Student: The target is a thioredoxin-like fold domain-containing protein from Cyanophyceae.

Target sequence: MDTLNIEIIGLNTESRRLLENNVCTAVAKLGVPAKVNCNSDLGEINRRRLRCTPALIVNGQIICQGKILASKQIQSLLLESIG

Starting antibody Fv, VH then VL: VH: EVQLVQSGPELKKPGASVKVSCKASGYTFTNSVINWVRQAPGQGLEWMGWILIVTGKLTYADDFKGRFVFSLDTSVSTAYLQISSLKAEDTAVYYCERRPRSSNWGQGTLVTVSS VL: DIQVTQSPSSLSASVGDRVTITCITSTDVITILNWYQQKPGKVPKLLISGASNLQPGVPSRFSGSGSGTDFTLTISSLQPEDVATYYCLQSWSLQSTFGQGTKVEIK

This is the structural model for those sequences.
Amino acid sequence: MDTLNIEIIGLNTESRRLLENNVCTAVAKLGVPAKVNCNSDLGEINRRRLRCTPALIVNGQIICQGKILASKQIQSLLLESIG
Amino acid sequence: EVQLVQSGPELKKPGASVKVSCKASGYTFTNSVINWVRQAPGQGLEWMGWILIVTGKLTYADDFKGRFVFSLDTSVSTAYLQISSLKAEDTAVYYCERRPRSSNWGQGTLVTVSS
Amino acid sequence: DIQVTQSPSSLSASVGDRVTITCITSTDVITILNWYQQKPGKVPKLLISGASNLQPGVPSRFSGSGSGTDFTLTISSLQPEDVATYYCLQSWSLQSTFGQGTKVEIK
């Protein structure tokens, strides 16, 4: 199974840390191989034209911006990115 | 070429059981999710649930909790749907669908339940 | 439970007409909504994933739009081979729900 590339982009706020925790929980509950990287670089926010942060990016696609998704919702998003 | 080949049509009496197979080829079976979808004659598509092949983790739609069981035999790249205690309203075509990288459908398996 | 209301349930249009089919979900599904086509006597086929991502081999007259709760499939110029039933599918929160389908016919 190909490793999911998961990026969480946003300033190091409580909101971003909560999303990060929920992402890690979702990966663990699904049991899928994944790399999770957090990035606070303002250049990344501008280069990717993000409208809101924190942003969740899976395999290069912006999945969600400005929302703190629950673990179960993130699992659904990850299932759409497998393969 | 990606293919999902399902077992042939079944004619059953109420109360019997049936096991539909869905054999995958042309891709890495463990890199996928298998959805099961039902279509009663003349009706729309009904999502029954999914199974994540690499772990066996699964979910059933609420209406399919109970008599419907998904299973796998990864040694032969095959997913199964078993339906127990068959009822006349279980008469339908049952599809397997491979997701999410691409969407590939089996040809469907007609299960007919009549007395 | 997330409900999906698809409209219309059926429509007739002439070749060349613009056809619009809508799906409304009972909760915000962001863009986790797919569109499927099922021609008479055939297995379903994925047309659009993630609300707007056209699948390889699907004609460019098909497009999808929307996010949140309101989603639209558009056929910009209906062709005879587009006679089919179209379904949306939401897959939010580990559960999926098909819309009831829209049967498209040629006048």
């Amino acid at each position: 199974m190909d490793t999911l590339n998961i990026e969480i982009i946003g300033l190091n706020t409580e909101s971003r840390r909560l999303l990060e925790n929920n992402v890690c929980t979702a990966v663990a509950k699904l049991g899928v191989p994944a790399k999770v990287n957090c990035n606070s670089d303002l250049g990344e926010i501008n280069r990717r034209r993000l409208r809101c942060t924190p942003a969740l990016i899976v395999n290069g696609q912006i999945i969600c911006q400005g929302k703190i998704l629950a673990s179960k919702q993130i699992q659904s998003l990850l299932l759409e990115s497998i393969g | 070429e990606v293919q999902l080949v399902q077992s042939g049509p079944e004619l059953k009496k109420p109360g019997a059981s049936v096991k539909v197979s869905c054999k995958a080829s042309g891709y890495t079976f463990t890199n996928s999710v298998i959805n099961w979808v039902r279509q009663a004659p003349g009706q729309g598509l009904e999502w029954m649930g999914w199974i994540l092949i690499v772990t066996g983790k699964l979910t059933y739609a609420d209406d399919f909790k109970g008599r419907f069981v998904f299973s796998l035999d990864t040694s032969v790249s095959t997913a199964y749907l078993q339906i127990s205690s068959l009822k006349a309203e279980d008469t339908a075509v049952y599809y397997c669908e491979r997701r999410p990288r691409s969407s590939n459908w089996g040809q469907g398996t007609l299960v007919t339940v009549s007395s | 439970d997330i409900q999906v209301t698809q409209s219309p349930s059926s429509l007739s249009a002439s070749v060349g007409d613009r056809v619009t089919i809508t799906c409304i979900t009972s909760t915000d599904v962001i863009t986790i909504l797919n569109w499927y086509q099922q021609k008479p006597g055939k297995v379903p086929k994925l047309l659009i994933s993630g609300a707007s991502n056209l699948q390889p081999g699907v004609p460019s007259r098909f497009s999808g739009s929307g996010s949140g709760t309101d989603f639209t499939l558009t056929i910009s110029s209906l062709q005879p081979e587009d006679v089919a039933t179209y379904y949306c599918l939401q897959s939010w929160s580990l559960q999926s729900t098909f819309g009831q389908g829209t049967k498209v016919e040629i006048k």

Every structure and every shift in binding discussed here is computed, not measured.

Student: First trial: the swap VL Leu94Gly. Is this variant predicted to bind the target more tightly or more loosely than the reference, meaning the best design so far?

Tutor: Far more loosely, by the prediction, so the reference stays as it is. Residues are numbered sequentially along each chain, and VL Leu94 sits in CDR-L3. In the reference its side chain packs against the target's Lys72 and Gln75, while its backbone hydrogen-bonds to the target's Ser76. With glycine, the model finds no binding arrangement it trusts, so there are no new contacts to read. A likely reason is that glycine has no side chain to cover that patch.

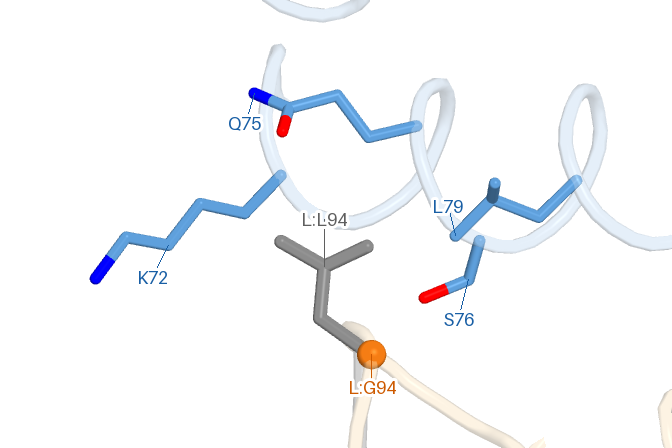
VL Leu94Gly near the target's Lys72, Gln75, Ser76 and Leu79, with the old side chain in gray, the new one in orange and the target's residues in blue. Dashes in these pictures mark polar contacts in a single prediction; only those that persist from model to model count as bonds in the text.

Student: Next, VH Arg99Tyr. Is predicted binding better after this swap, or not?

Tutor: Not; it is predicted to be much worse, and the reference is kept. VH Arg99 is in CDR-H3, where it forms a salt bridge with the target's Glu80. Once again the variant gives no reliable pose. Tyrosine carries no positive charge to pair with that glutamate, which may be part of the problem.

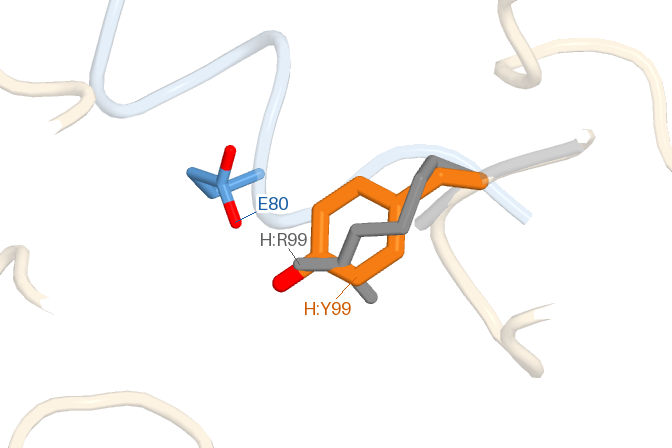
VH Arg99Tyr beside the target's Glu80, with the variant laid onto the earlier design's pose.

Student: Now four swaps together: VH Asn31Asp + VH Lys57Glu + VH Arg99Ser + VL Asn34Gly. How would predicted binding shift?

Tutor: It would likely weaken, and by a lot; the reference is unchanged. In the reference, VH Asn31 in CDR-H1 packs on the target's Met1 and hydrogen-bonds to the backbone of Met1 and Asp2. VH Lys57 in CDR-H2 packs on the target's Lys29 and Leu30, VH Arg99 pairs with Glu80, and VL Asn34 in CDR-L1 only grazes Glu80. The variant has no dependable pose, so its contacts can't be compared. Acidic side chains near the target's Asp2 and the loss of a positive charge near Glu80 could both hurt, but the trial can't say which swap matters most.

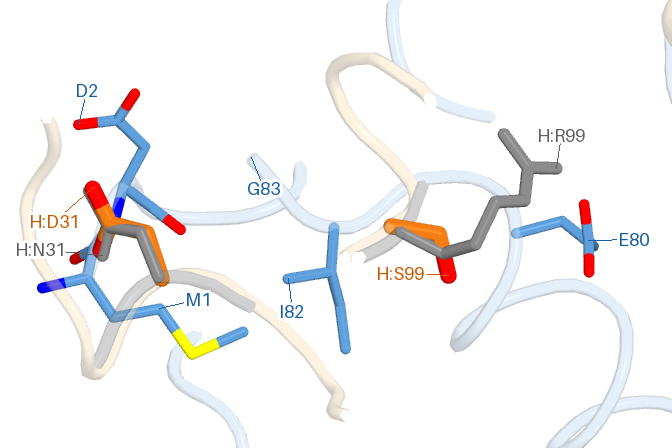
VH Asn31Asp and VH Arg99Ser near the target's Met1, Asp2, Glu80, Ile82 and Gly83, with the variant laid onto the earlier design's pose.

Student: VL Trp92Met next. Might this variant be expected to bind the target more poorly?

Tutor: No; it is predicted to bind better, and it becomes the new reference. VL Trp92, in CDR-L3, packs on the target's Leu69, Gln73 and Leu77. Methionine keeps only the Gln73 contact, yet its neighbors gain: VL Ile32 now packs on the target's Ser76, and the backbone of VL Ser91 hydrogen-bonds to that same serine. Perhaps the slimmer side chain lets the surrounding loops settle closer.

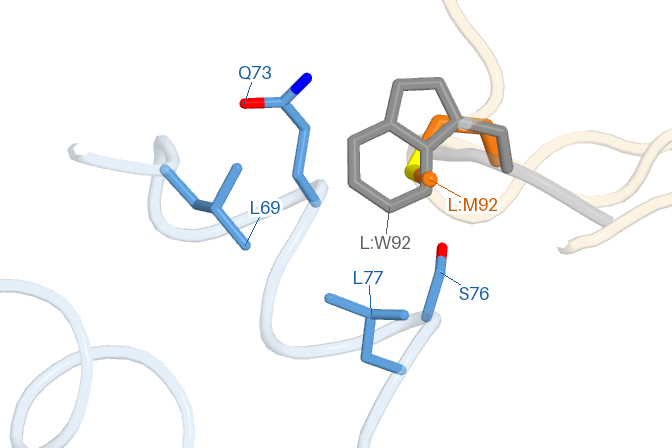
VL Trp92Met near the target's Leu69, Gln73, Ser76 and Leu77.

Student: Back to VL position 94, this time with Leu94Pro. Does it leave the target bound more firmly than the reference does, as predicted?

Tutor: No, much less firmly in the prediction, and the reference stands. VL Leu94 packs on the target's Gln75 and holds Ser76 through its backbone. Proline keeps no steady contact with the target, and the whole pose shifts. VH Lys57 loses its packing on the target's Lys29 and Leu30, and VL Ser91 loses its backbone hydrogen bond to Ser76. Proline, like glycine, lacks leucine's longer oily side chain, which may be what this spot needs.

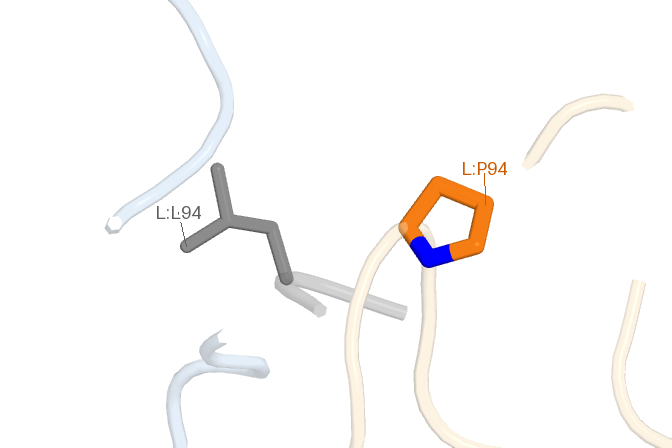
VL Leu94Pro, with the old binder laid onto the new pose and no target residue close enough to be drawn.

Student: True or false: VH Val54Tyr would boost the binder's predicted affinity for the target.

Tutor: True; predicted affinity goes up, and this variant is the new reference. VH Val54, in CDR-H2, packs on the target's Met1. Tyrosine packs on Met1 and also on Pro33, probably because its larger aromatic side chain covers more of this greasy surface. Nearby, the side chain of VH Asn31 gains packing and a hydrogen bond to the target's Asp2, though VL Ser91 gives up its backbone bond to Ser76.

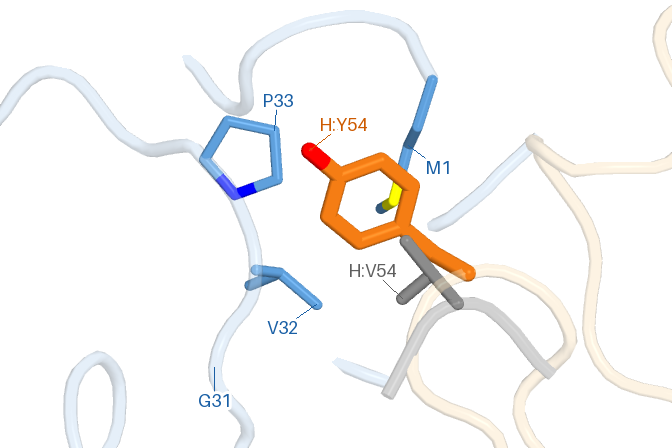
VH Val54Tyr near the target's Met1, Gly31, Val32 and Pro33.

Student: VL Ile32Met. Is it predicted to bind more tightly or more loosely than the reference?

Tutor: Neither; binding is predicted to be about the same, so the reference is retained. VL Ile32, in CDR-L1, packs on the target's Ser76, Leu77 and Glu80, and methionine packs on the same three. Both side chains are oily and similar in size, which fits a level result. VH Asn31 and VH Arg101 each gain a hydrogen bond to the backbone of the target's Gly83, without visible benefit in the prediction.

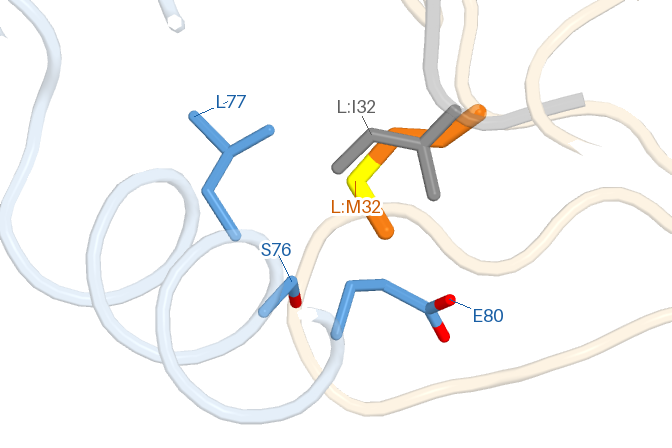
VL Ile32Met near the target's Ser76, Leu77 and Glu80.

Student: And VH Arg101Tyr: is predicted binding better, or not?

Tutor: Not better; essentially unchanged, and the reference remains. VH Arg101, in CDR-H3, makes only slight contact with the target's Gln61 and Glu80. Tyrosine brushes Gly83 instead. With so little contact on either side of the swap, a flat result is unsurprising.

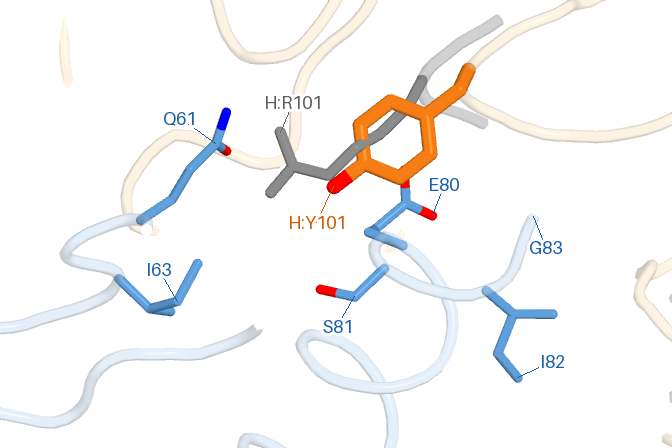
VH Arg101Tyr near the target's Gln61, Ile63, Glu80, Ser81, Ile82 and Gly83.

Student: How would predicted binding shift if the binder took on VL Asp28Ser?

Tutor: It would probably not shift, and the reference stays put. VL Asp28, in CDR-L1, forms a salt bridge with the target's Lys67. Serine has no charge and makes no steady contact there. Elsewhere, VH Asn31 trades its packing on the target's Asp2 for a hydrogen bond to that residue's backbone. The salt bridge seems to contribute little to the predicted binding.

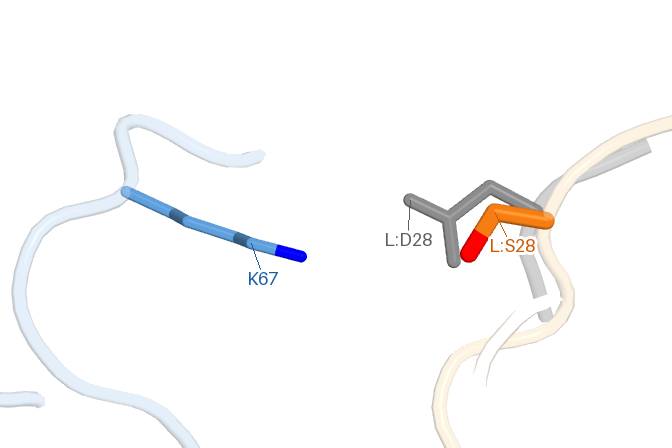
VL Asp28Ser near the target's Lys67.

Student: Four at once: VH Pro100Gly + VH Arg101Lys + VL Ile30Leu + VL Ile32Met. Might this variant be expected to bind more poorly?

Tutor: No; it is predicted to bind better, and all four swaps carry forward in the new reference. In CDR-H3, VH Pro100 packs on the target's Glu80 and Ile82, while Gly100 only skims Leu79, Glu80 and Ile82. Lys101 now hydrogen-bonds, backbone to backbone, with Glu80 and Ile82. In CDR-L1, VL Ile30 packs on the target's Leu69, and Leu30 reaches Lys67 as well; VL Met32 keeps the contacts isoleucine had. VH Leu52 also gains packing on the target's Leu30, and VH Asn31 a hydrogen bond to the backbone of Asp2. The salt bridge from VH Arg99 to Glu80 disappears. VL Ile32Met alone was predicted to be neutral, so the gain probably lies in the other swaps or the combination, but nothing here separates them.

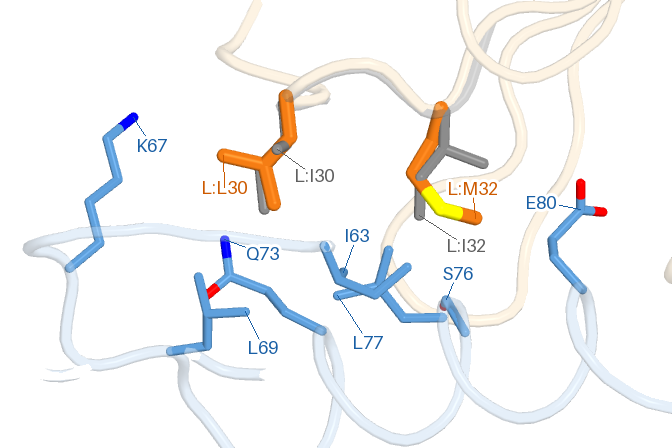
VL Ile32Met and VL Ile30Leu near the target's Ile63, Lys67, Leu69, Gln73, Ser76, Leu77 and Glu80.

Student: I'm curious whether VH Ser32Tyr leaves the target bound more firmly than the reference does, by prediction.

Tutor: No, less firmly, so the reference is kept. VH Ser32, in CDR-H1, just touches the target's Ile82. Tyrosine packs on Gly83, but next door VH Asn31 loses both its packing on the target's Asp2 and its hydrogen bond to that side chain. The bulkier residue may be disturbing a more useful neighbor.

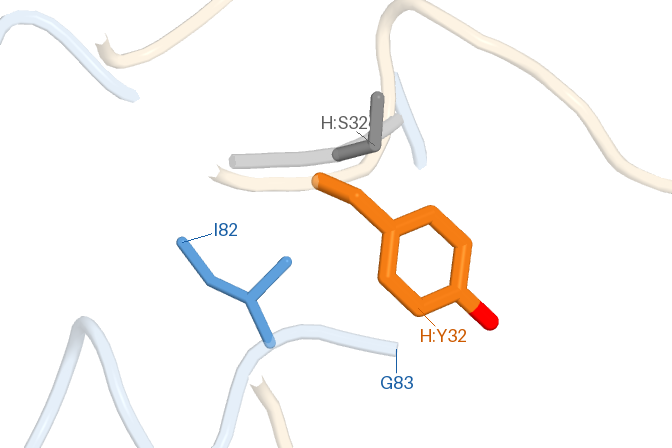
VH Ser32Tyr near the target's Ile82 and Gly83.

Student: True or false: VL Asp28Asn would boost predicted affinity.

Tutor: False; predicted affinity stays level, and the reference does not change. The salt bridge from VL Asp28 to the target's Lys67 goes, leaving Asn28 in slight contact with that lysine. Asparagine is close to aspartate in size but uncharged, so, as with serine, the charge appears to matter little here.

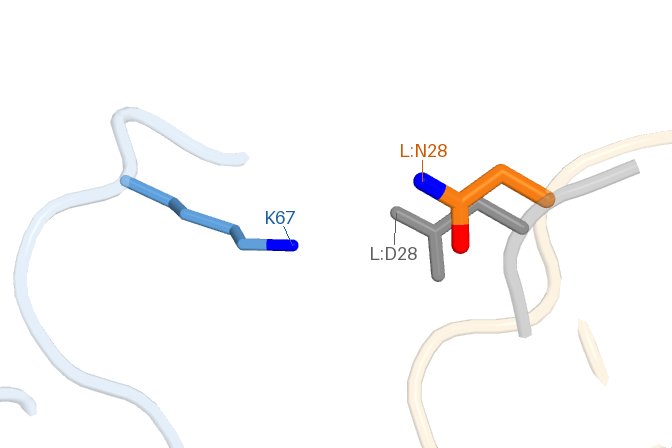
VL Asp28Asn near the target's Lys67.

Student: VH Thr55Ser: predicted to bind more tightly, or more loosely?

Tutor: Neither; it is predicted to bind about as well, and the reference holds. VH Thr55, in CDR-H2, packs on the target's Gly31. Serine does too, and its side chain adds a hydrogen bond to the backbone of the target's Leu30. VH Thr30 gains one to the backbone of Met1, and VH Tyr54 packs on Val32. The contacts don't explain why these additions bring no predicted gain.

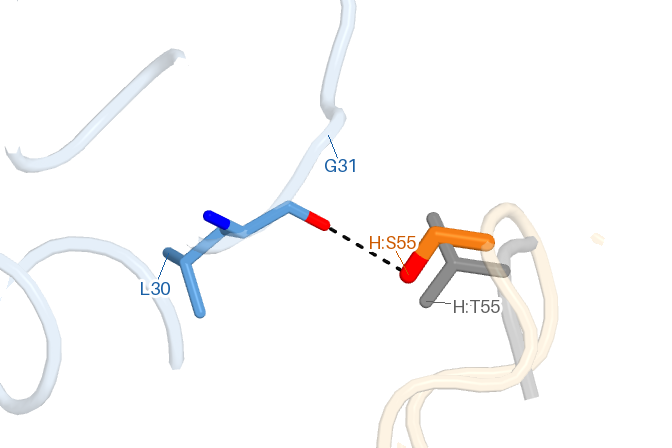
VH Thr55Ser near the target's Leu30 and Gly31.

Student: Is predicted binding better after VL Ser91Asp, or not?

Tutor: Not; it is predicted to be worse, and the reference stays. VL Ser91, in CDR-L3, lies lightly against the target's Ser76 and Glu80. Aspartate puts a negative charge close to the negative Glu80, and that repulsion is the likely cost. VH Arg99 regains its salt bridge with Glu80, but this doesn't rescue the prediction.

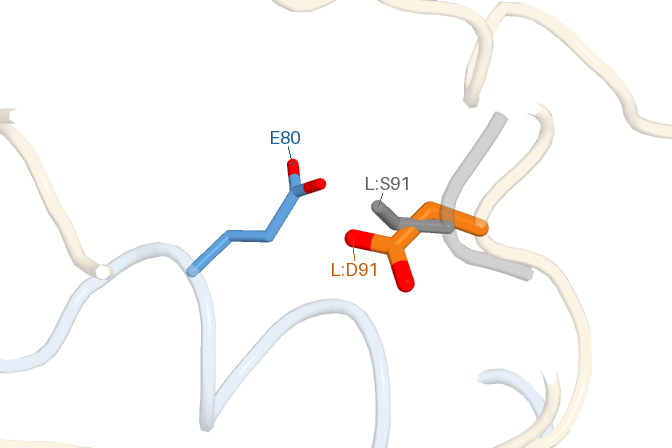
VL Ser91Asp near the target's Glu80.

Student: How would predicted binding shift with VH Lys57Pro?

Tutor: It would likely weaken severely, so the reference is not replaced. Proline still packs on the target's Leu30, as VH Lys57 does. VH Tyr54 gains packing on Val32, VH Thr55 a hydrogen bond to the backbone of Leu30, and VH Arg99 its salt bridge with Glu80. Against that, VH Asn31 loses its packing on the target's Asp2 and its hydrogen bonds to that residue's side chain and backbone. Those losses may contribute, but the contacts don't fully account for so large a drop.

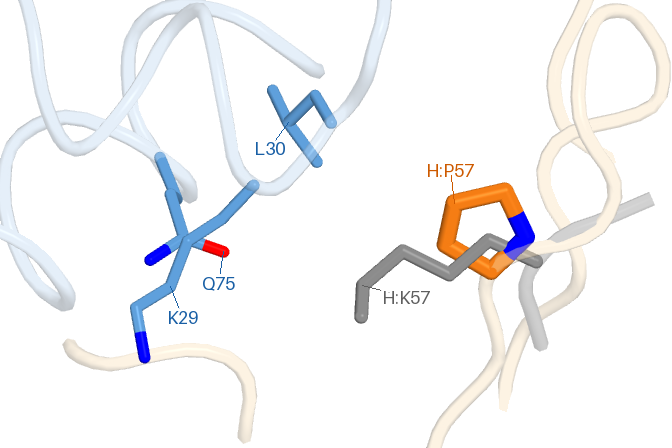
VH Lys57Pro near the target's Lys29, Leu30 and Gln75.

Student: Which design is the best overall, then?

Tutor: The one from the second four-swap trial, predicted to bind far better than the start. It carries VH Val54Tyr + VH Pro100Gly + VH Arg101Lys + VL Ile30Leu + VL Ile32Met + VL Trp92Met.

Best design, VH then VL: VH: EVQLVQSGPELKKPGASVKVSCKASGYTFTNSVINWVRQAPGQGLEWMGWILIYTGKLTYADDFKGRFVFSLDTSVSTAYLQISSLKAEDTAVYYCERRGKSSNWGQGTLVTVSS VL: DIQVTQSPSSLSASVGDRVTITCITSTDVLTMLNWYQQKPGKVPKLLISGASNLQPGVPSRFSGSGSGTDFTLTISSLQPEDVATYYCLQSMSLQSTFGQGTKVEIK

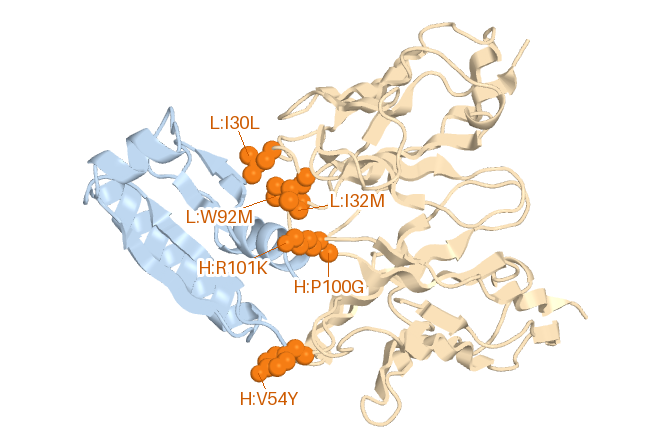
The whole final complex, with the target in pale blue, the binder in pale orange and the side chains that differ from the start as orange spheres.

Student: What does this target want from a binder?

Tutor: The predictions favor oily side chains of the right size on the light chain. Leucine at VL 94 should stay, since glycine and proline both fare far worse. Methionine beats tryptophan at VL 92, and VL 32 accepts isoleucine or methionine.

On the heavy chain, they favor a large aromatic at VH 54, over the target's Met1 and Pro33. VH Asn31 is worth protecting: its contacts with Asp2 weaken in both the VH Ser32Tyr and VH Lys57Pro trials, so keep VH 32 small and avoid proline at VH 57. VH Trp50 and VH Leu52 pack on the target's Leu79, but no trial tests them.

Around Glu80, avoid adding negative charge, as at VL 91. Keeping VH Arg99 looks wise, though its salt bridge can't be the whole story: the best design lacks it. The CDR-H3 pair Gly100 and Lys101 and VL Leu30 arrived together, so their separate worth is unknown.

Some positions are forgiving. VL 28 does equally well in the predictions with aspartate, serine or asparagine, and VH 55 with threonine or serine. A new contact, even a salt bridge, is no guarantee of stronger predicted binding.